# Fitting a helical minibinder to a PPC domain

The starting design was an 84-residue helical minibinder that lay across the strands of a PPC domain-containing protein from unclassified Thermoplasmata. All structures and binding outcomes here were computed, not measured.

Target sequence: MITKEMKDAIFAQFDDGEDVMECYEKLAAQHKIKSAVILSGIGMVRGAKLGTFVKRAGNWEYEWETVSEPAELVSASGNIMQNPDGKLVVHIHAAIAGKDHIVHGGHLGAAKVCIKNVVFVKKVE

Starting binder: SLKYEKQFELMAELITLMARNEDSERAQEIVDELDKNSTDALDDVMFKMFILMTSPLAPTEEQIEQYKEIVRELLEELEAKLNQ

In silico complex, binder last:
């Protein structure tokens, strides 16, 4: 990971093969983020685990789908928040597109970086 | 001669490493070195450099050299403003 905190935003470039969610957690720890908005995340991913809330038998629950093939990360947005217990929570919704250019999206549960991801984050403190 | 020649040489190496997805440890060392003597104006140049690096995921060697030229021009403009 390459990263720098600047006046207006934090820049990061995630390396090929790294865990996307771990990269955001490392970014947050390195820059001592307590609360931030993810301005943009683009690049490529593989093994993206995408979730959507569905209602089954009167209860809301996540349904998960994994897109194993490499895909363009069209958009990653969300936030990074420190819970009252001090734990960081990274919340990302992603839109990805493969070879057919059809967009799949949802709550990002997991992904691996493919080639690179380039990210801008803004602290809100 | 450019007043910021050392900064340009570091930024040019950084552009190359980032474009080729190589040696992120060395790349971060360069970022840390640039930060030691940075100013708001130099940080603005670095911000623009990072924006350039988001455009193509795999820039060609010609694009890499173009990015270096753009950064040199930004540093030359900064030097000219400081001499006014």
């Amino acid at each position: 990971m390459i990263t720098k905190e600047m006046k207006d935003a934090i820049f990061a470039q995630f390396d090929d093969g790294e865990d996307v969610m771990e990269c955001y957690e490392k970014l947050a720890a390195q820059h001592k983020i307590k609360s931030a908005v993810i301005l943009s995340g683009i690049g490529m991913v593989r093994g993206a685990k995408l979730g959507t809330f569905v209602k089954r038998a009167g209860n809301w629950e996540y349904e998960w789908e994994t897109v194993s093939e490499p895909a363009e990360l069209v958009s990653a947005s969300g936030n990074i928040m420190q819970n009252p217990d001090g734990k960081l929570v990274v919340h990302i919704h992603a839109a990805i597109a493969g070879k057919d250019h059809i967009v799949h999206g949802g709550h990002l549960g997991a992904a691996k970086v493919c080639i690179k991801n380039v990210v801008f984050v803004k602290k809100v403190e | 001669s450019l007043k910021y020649e050392k900064q340009f040489e570091l930024m040019a190496e950084l552009i190359t490493l980032m474009a080729r997805n190589e040696d992120s440890e060395r790349a971060q060392e360069i970022v840390d070195e640039l930060d030691k003597n940075s100013t708001d104006a130099l940080d603005d140049v670095m911000f623009k450099m990072f924006i350039l690096m988001t455009s193509p995921l795999a820039p060609t060697e010609e694009q890499i050299e173009q990015y270096k030229e753009i950064v040199r021009e930004l540093l030359e403009e900064l030097e000219a403003k400081l001499n006014q």

In binder helix 1, Met18 rested against the target's Ile2, Phe11 and Gln13. Helix 2 followed the target's N-terminal strand, where binder Asp35 and, from helix 3, Asp43 formed salt bridges with target Lys4. Helix 3 also covered a hydrophobic patch made of the target's Met6, Phe11, Val118 and Phe120, while two binder loops reached target Lys116.

Each design was made by mutating the best binder so far, called the reference, and was compared with it.

## Helix 3 and the target's strands

The first mutation, F47L, replaced a ring that touched the target's Met6 and Phe120. Given this change, the design was expected to bind about as well as the reference. Leucine kept only the Met6 contact, and binder Asp44 came near the like-charged target Asp8. The ring seemed dispensable.

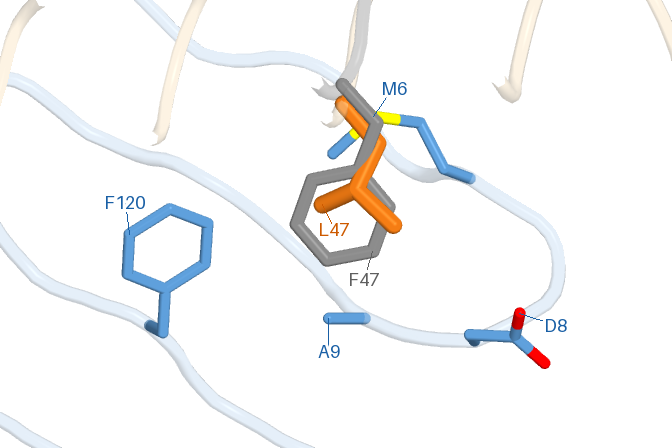
F47L beside target Met6, Asp8, Ala9 and Phe120, with the old side chain gray, the new one orange and target residues blue. Dashes in these pictures mark polar contacts in a single prediction; some don't hold up in repeat predictions, and the text doesn't count them.

The next design combined D43S, M46H, F47M and F50M. The original residues bridged to or lay against target Lys4, or covered target Met6, Phe11 and Phe120. According to the prediction, binding was essentially unchanged. Ser43 lost the Lys4 salt bridge and Met47 lost Phe120, while His46 and Met50 kept their predecessors' partners, suggesting a fairly tolerant binder face.

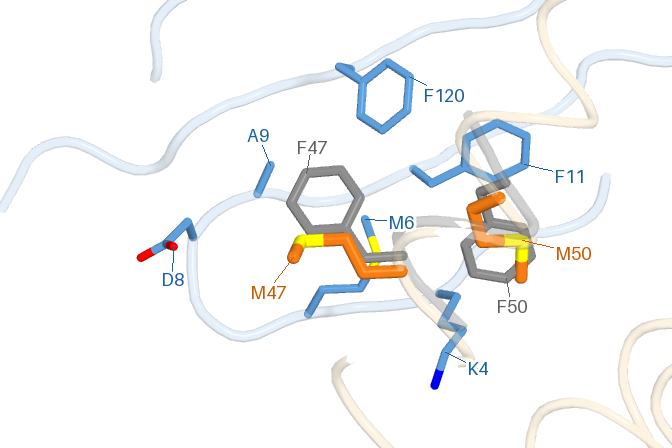
F50M and F47M among target Lys4, Met6, Asp8, Ala9, Phe11 and Phe120.

## Around the turn from helix 1 to helix 2

N21M changed a loop asparagine that leaned on target Lys116 and hydrogen-bonded to it. For binding, the mutation was predicted to be harmful. The complex could not be modelled reliably, but methionine lacks the amide oxygen, and losing that bond may have mattered in this setting.

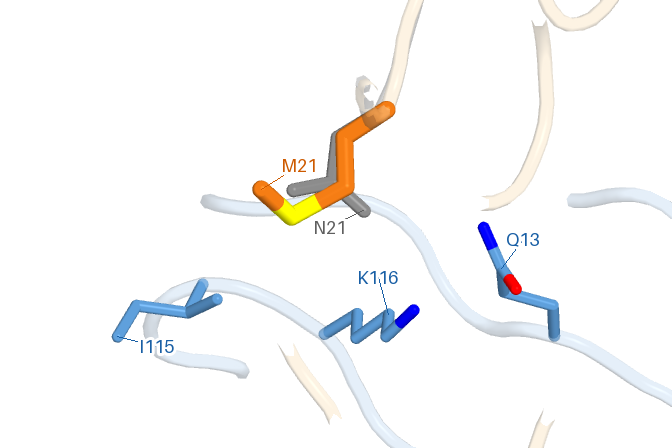
N21M near target Gln13, Ile115 and Lys116.

M18K and V31I altered the methionine against target Ile2, Phe11 and Gln13 and the valine against target Lys4. Per the model, binding fell below the reference. The new contacts were uncertain. A charge beside hydrophobic groups could be costly, though neither mutation was tested alone.

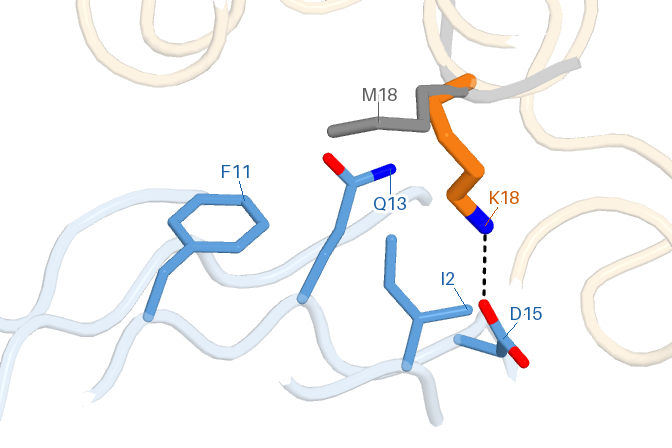
M18K with target Ile2, Phe11, Gln13 and Asp15.

M18L came with N21E, Q28K and D35Q. Besides the same methionine, these replaced hydrogen-bond partners of target Lys116 and the Thr3 backbone, and a salt-bridge partner of target Lys4. The computed consequence for complex formation was a loss. No dependable placement emerged, and disturbing several polar links together may have been too much.

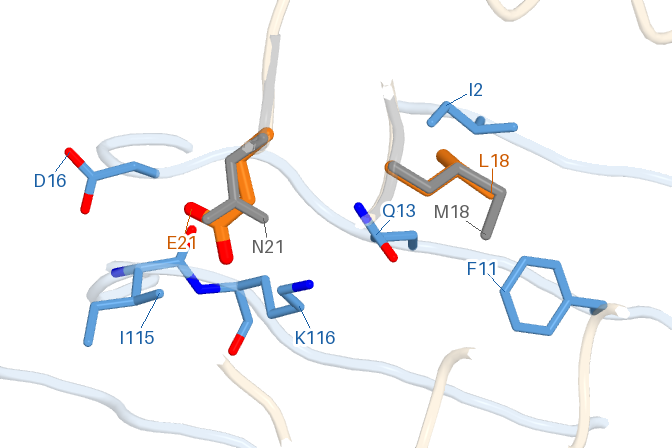
M18L and N21E, laid onto the earlier design's pose, with target Ile2, Phe11, Gln13, Asp16, Ile115 and Lys116.

S24K lengthened a serine that touched target Ile2 and hydrogen-bonded to target Asp15. With lysine there, binding was expected to fall short of the reference. Lysine can pair with aspartate, but its position was unresolved, and it may have been too long for this spot.

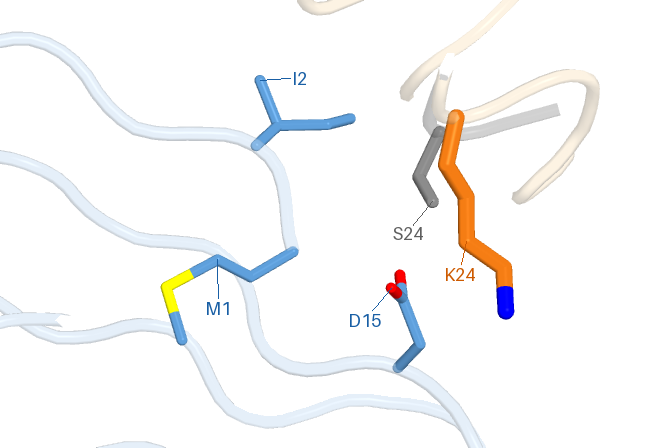
S24K beside target Met1, Ile2 and Asp15.

Among E22T, V31L, D43E and L82E, only the valine and aspartate had engaged the target, both at its Lys4. The prediction put binding about level with the reference. Those two swaps preserved hydrophobicity and charge, which might explain the tolerance, although the modelled arrangement was doubtful.

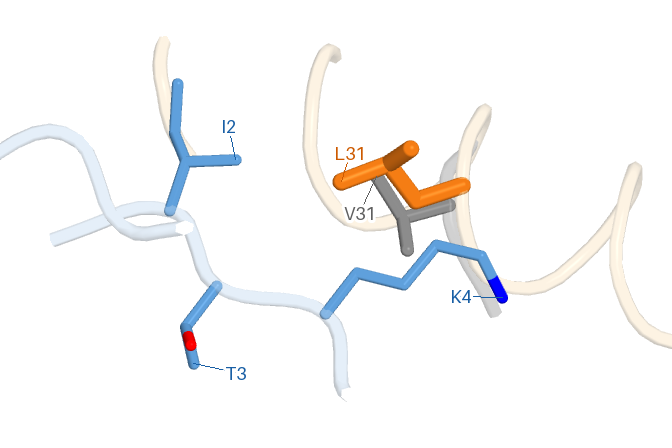
V31L against target Ile2, Thr3 and Lys4.

M18W put the largest side chain where methionine met target Ile2, Phe11 and Gln13. This was predicted to hurt binding, and it gave no trustworthy structure. The binder backbone here had hydrogen-bonded to target Gln13 and Lys116, and a rigid indole may have obstructed that close approach. The starting design was still the reference.

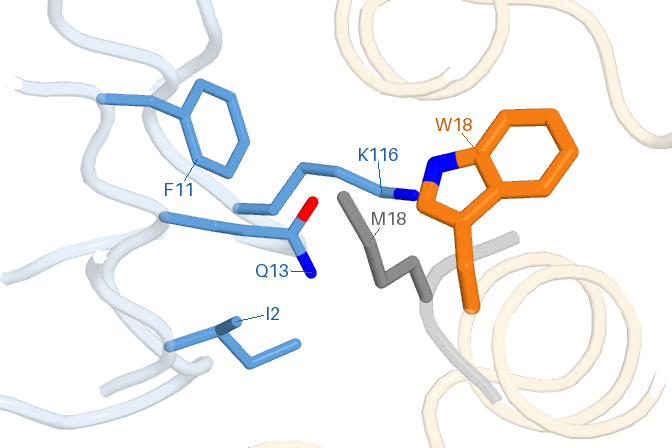
M18W among target Ile2, Phe11, Gln13 and Lys116.

## The hydrophobic patch and the flanking loops

F47S exchanged the ring over target Met6 and Phe120 for a small polar side chain. In the model, binding moved upward, and this design became the reference. Serine touched only Met6. So had leucine, without a gain, so the contacts do not explain the difference. Perhaps a smaller residue let the helix settle more comfortably.

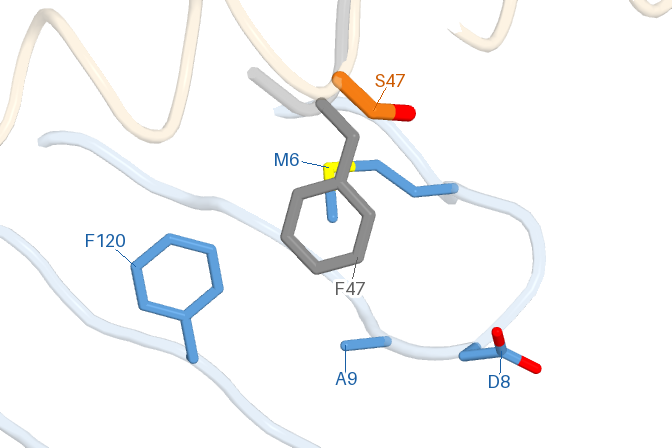
F47S near target Met6, Asp8, Ala9 and Phe120.

N21W, V31D, F50Y and L57V were added to that background. On the target, the asparagine had touched Lys116, the valine Lys4, the phenylalanine Lys4, Met6 and Phe11, and the leucine Gly43, Met44 and Lys116. The predicted result was a large loss of binding. With the geometry unsettled, no single cause stood out, though new polar groups at packed positions could have contributed.

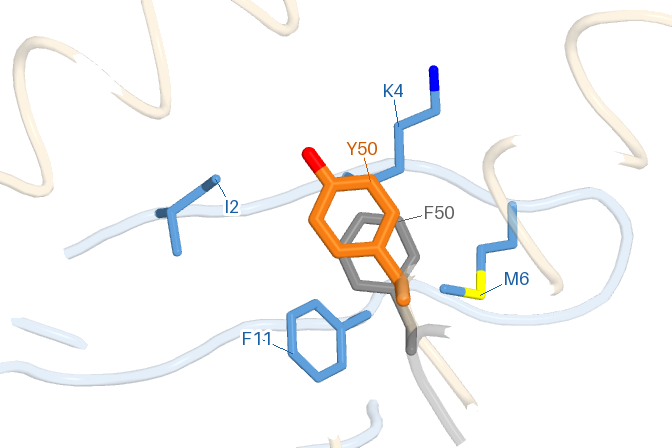
F50Y with target Ile2, Lys4, Met6 and Phe11.

R20K changed a helix 1 arginine that had no lasting contact with the target. Given this swap, the design was expected to match the reference in binding. Lysine also stayed clear and kept the charge, which probably explains the indifference, although binder Met18 lost touch with target Ile2. The mutation was not retained.

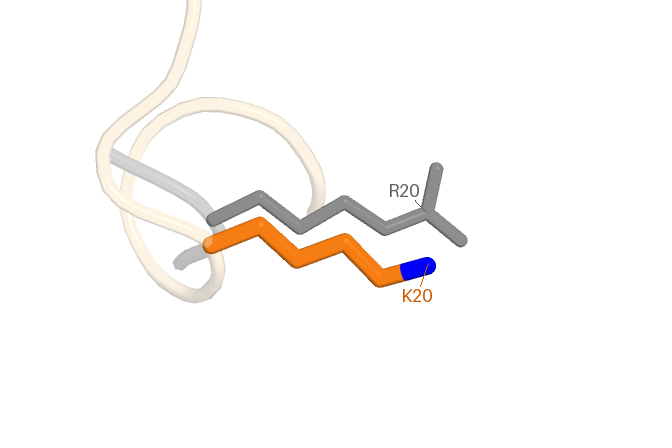
R20K, with no target residue close enough to draw.

M18Q, N21M, F50M and L57K came next. The old methionine lay against target Ile2 and Phe11, the asparagine bonded to target Lys116, the phenylalanine covered target Lys4, Met6 and Phe11, and the leucine met target Gly43, Met44 and Lys116. According to the prediction, this design bound far better, and all four mutations joined F47S in the reference.

Binder Gln18 hydrogen-bonded to target Gln13, and Met21 lay along target Ile115 and Lys116. Binder Met50 kept target Lys4 and Phe11, while Lys57 found no regular partner. Nearby, binder Gln28 settled against target Thr3, Ile51 reached target Met6, and Thr54 traded target Phe120 for Phe11. Since N21M alone had been unfavorable, its effect apparently depended on the accompanying changes, and no one mutation can take the credit.

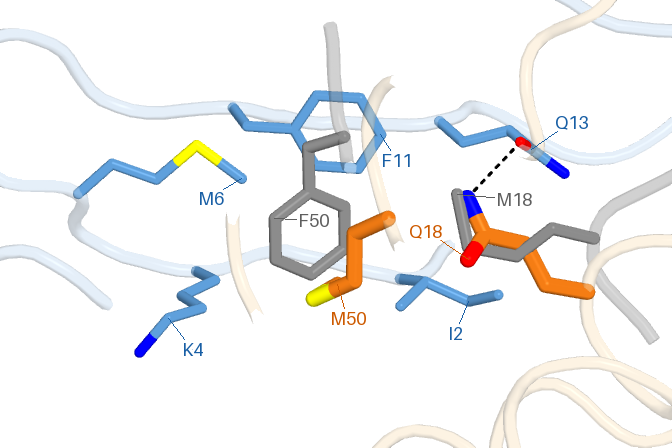
M18Q and F50M among target Ile2, Lys4, Met6, Phe11 and Gln13.

## Along the target's N-terminal strand

M21Q, Q28N, D43W and S55R changed residues that respectively touched target Ile115 and Lys116, bonded to the target's Thr3 backbone, bridged to its Lys4, and made a backbone hydrogen bond to its Lys116. For predicted binding, the set was very harmful. The binder could not be placed with confidence, but a shorter reach at position 28 and a missing charge at 43 were plausible costs.

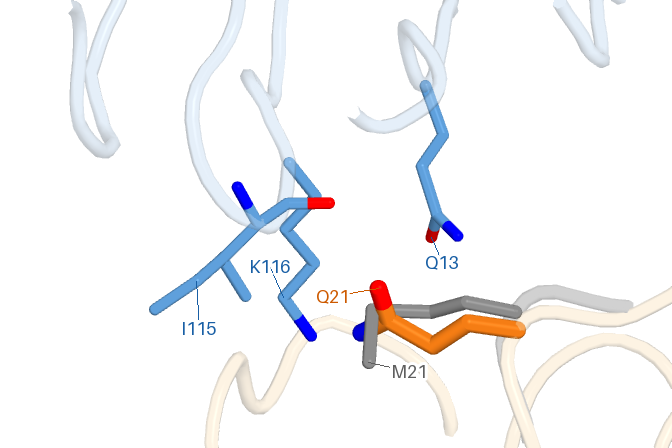
M21Q, laid onto the earlier design's pose, near target Gln13, Ile115 and Lys116.

Another design carried S24L, Q28L, M46Q and I51H. The serine had hydrogen-bonded to target Met1 and Asp15, and the glutamine to target Thr3. The methionine had touched target Lys4, and the isoleucine target Met6 and Phe120. Modelled binding dropped steeply, leaving no reliable view of the contacts. Making hydrogen-bonding residues greasy and greasy residues polar probably mismatched the surfaces.

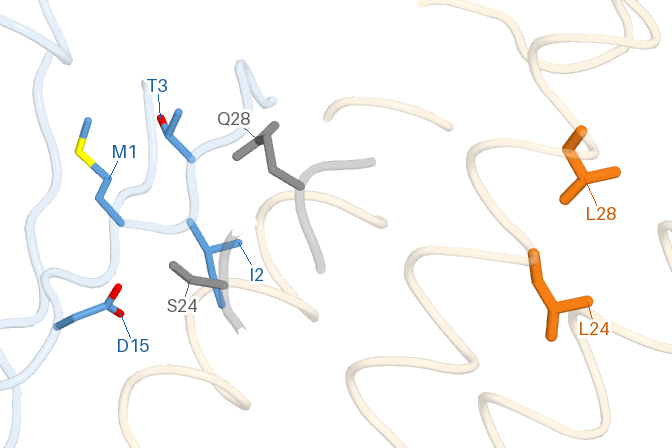
S24L and Q28L, laid onto the earlier design's pose, with target Met1, Ile2, Thr3 and Asp15.

V31D, now alone, put an acid where valine rested against target Lys4. The computed effect on complex formation was a large loss. Aspartate did form a salt bridge with Lys4, and binder Gln18 and Met21 gained contacts with target Gln13 and Asp15. However, binder Ser24 and Ala27 left target Ile2, and Ser24 lost its bond to target Asp15. The ion pair may not have repaid the cost of stripping water from a charge and unsettling helix 2.

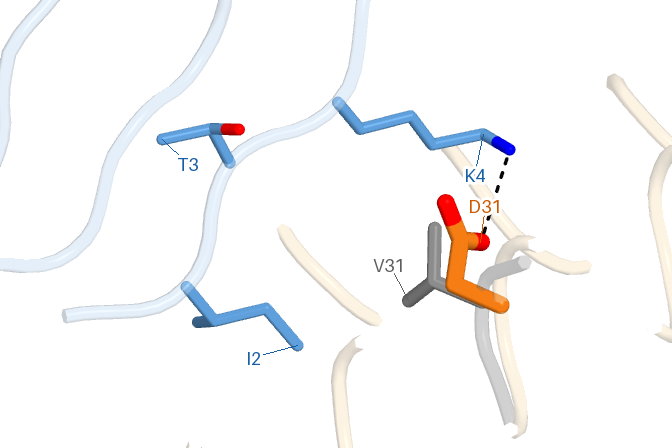
V31D beside target Ile2, Thr3 and Lys4.

I70T altered a helix 4 residue away from the interface. The design was expected to bind much as the reference did, and it was not kept. Threonine likewise made no contact with the target, the likely reason it mattered so little.

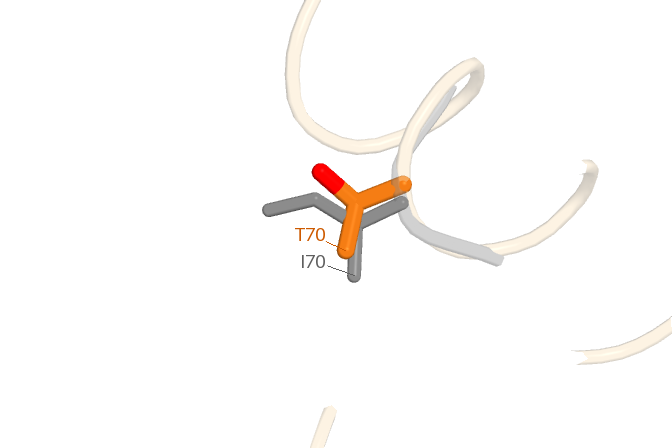
I70T, with no target residue near enough to show.

Q28E and I51M replaced the glutamine bonded to the target's Thr3 backbone and the isoleucine against its Met6 and Phe120. The prediction had this design binding far worse, in an uncertain orientation. Charged glutamate cannot donate a hydrogen bond as glutamine can, which may have mattered, but the methionine could also have been responsible.

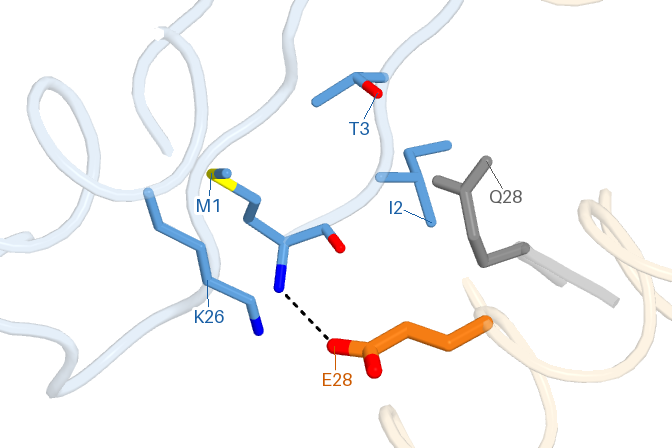
Q28E near target Met1, Ile2, Thr3 and Lys26.

V31M and D43E lengthened the valine touching target Lys4 and an aspartate bridging to it. For binding, the pair was predicted to be severely damaging, and the new contacts could not be established. D43E had been tolerated alongside V31L, so methionine may have crowded the site, or the remodelled interface may have been less forgiving.

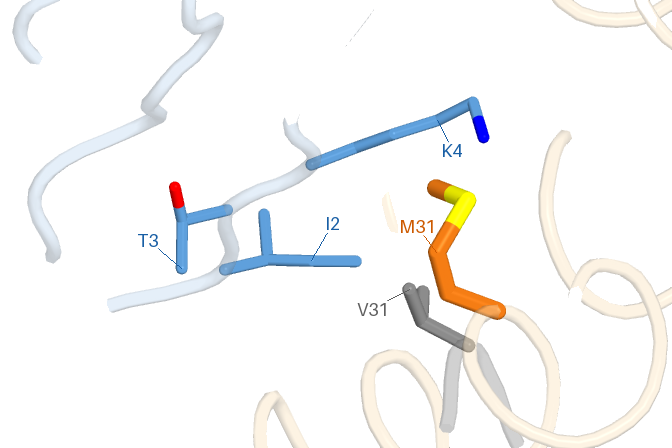
V31M against target Ile2, Thr3 and Lys4.

## Where helix 3 meets its loop

S55Q and A58L changed a serine whose backbone bonded to target Lys116 and an alanine with no regular partner. Per the model, binding moved upward, and both mutations were kept. Binder Leu58 reached target Ile115, while Gln55 made no lasting contact. Binder Gln18, Met21 and Ile51 gained contacts with target Gln13, Asp15 and Phe11 respectively, and Ser24 released target Ile2 and Asp15. Covering Ile115 with a hydrophobic side chain plausibly helped, though the mutations were not separated.

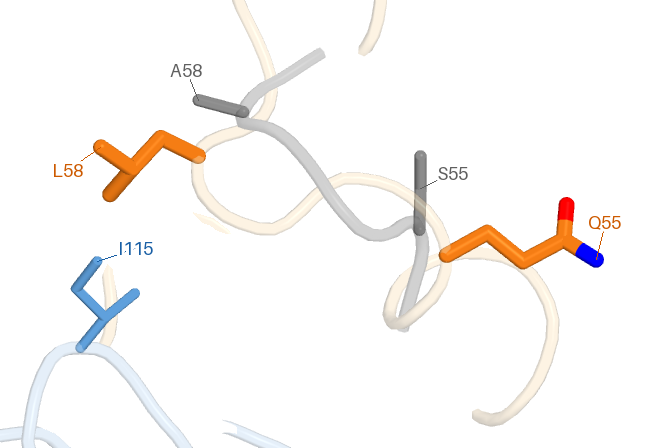
S55Q and A58L beside target Ile115.

## What this target wants from a binder

That design was the best overall, with predicted binding far better than the start and a confidently modelled interface. It carried M18Q, N21M, F47S, F50M, S55Q, L57K and A58L.

Final binder: SLKYEKQFELMAELITLQARMEDSERAQEIVDELDKNSTDALDDVMSKMMILMTQPKLPTEEQIEQYKEIVRELLEELEAKLNQ

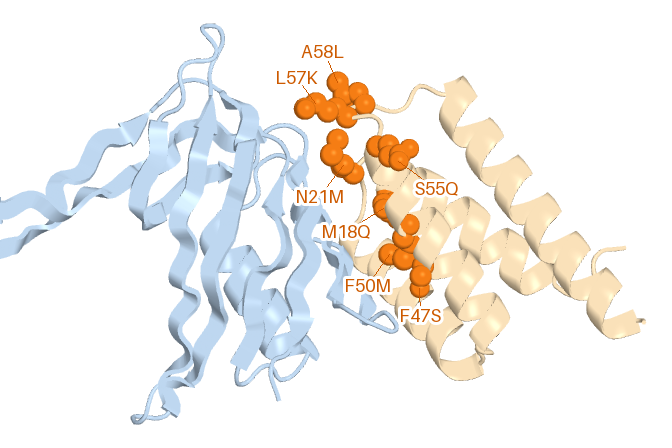
The whole final complex, with the target pale blue, the binder pale orange and side chains that differ from the start as orange spheres.

Along the target's N-terminal strand, the predictions favor keeping binder Ala27 against target Ile2 and the Gln28 amide at the target's Thr3 backbone. Target Lys4 suits compact Val31 and nonpolar Met46 alongside it, with Asp35 and Asp43 meeting its charge.

Over the target's hydrophobic patch, they favor a small serine at binder position 47, with Met50, Ile51 and Thr54 providing the cover. At the edges, the favored combination has Gln18 hydrogen-bonding to target Gln13, and hydrophobic Met21 and Leu58 around target Ile115. In the final model, binder Lys57 also formed a salt bridge with target Glu72, and the backbone of binder Thr54 and Pro56 held target Lys116.

The predictions argue against an acid at binder position 31, lysine at 24, tryptophan at 18, and methionine at 21 introduced on its own. Every design that replaced Gln28 also had weaker predicted binding, though always in company with other mutations.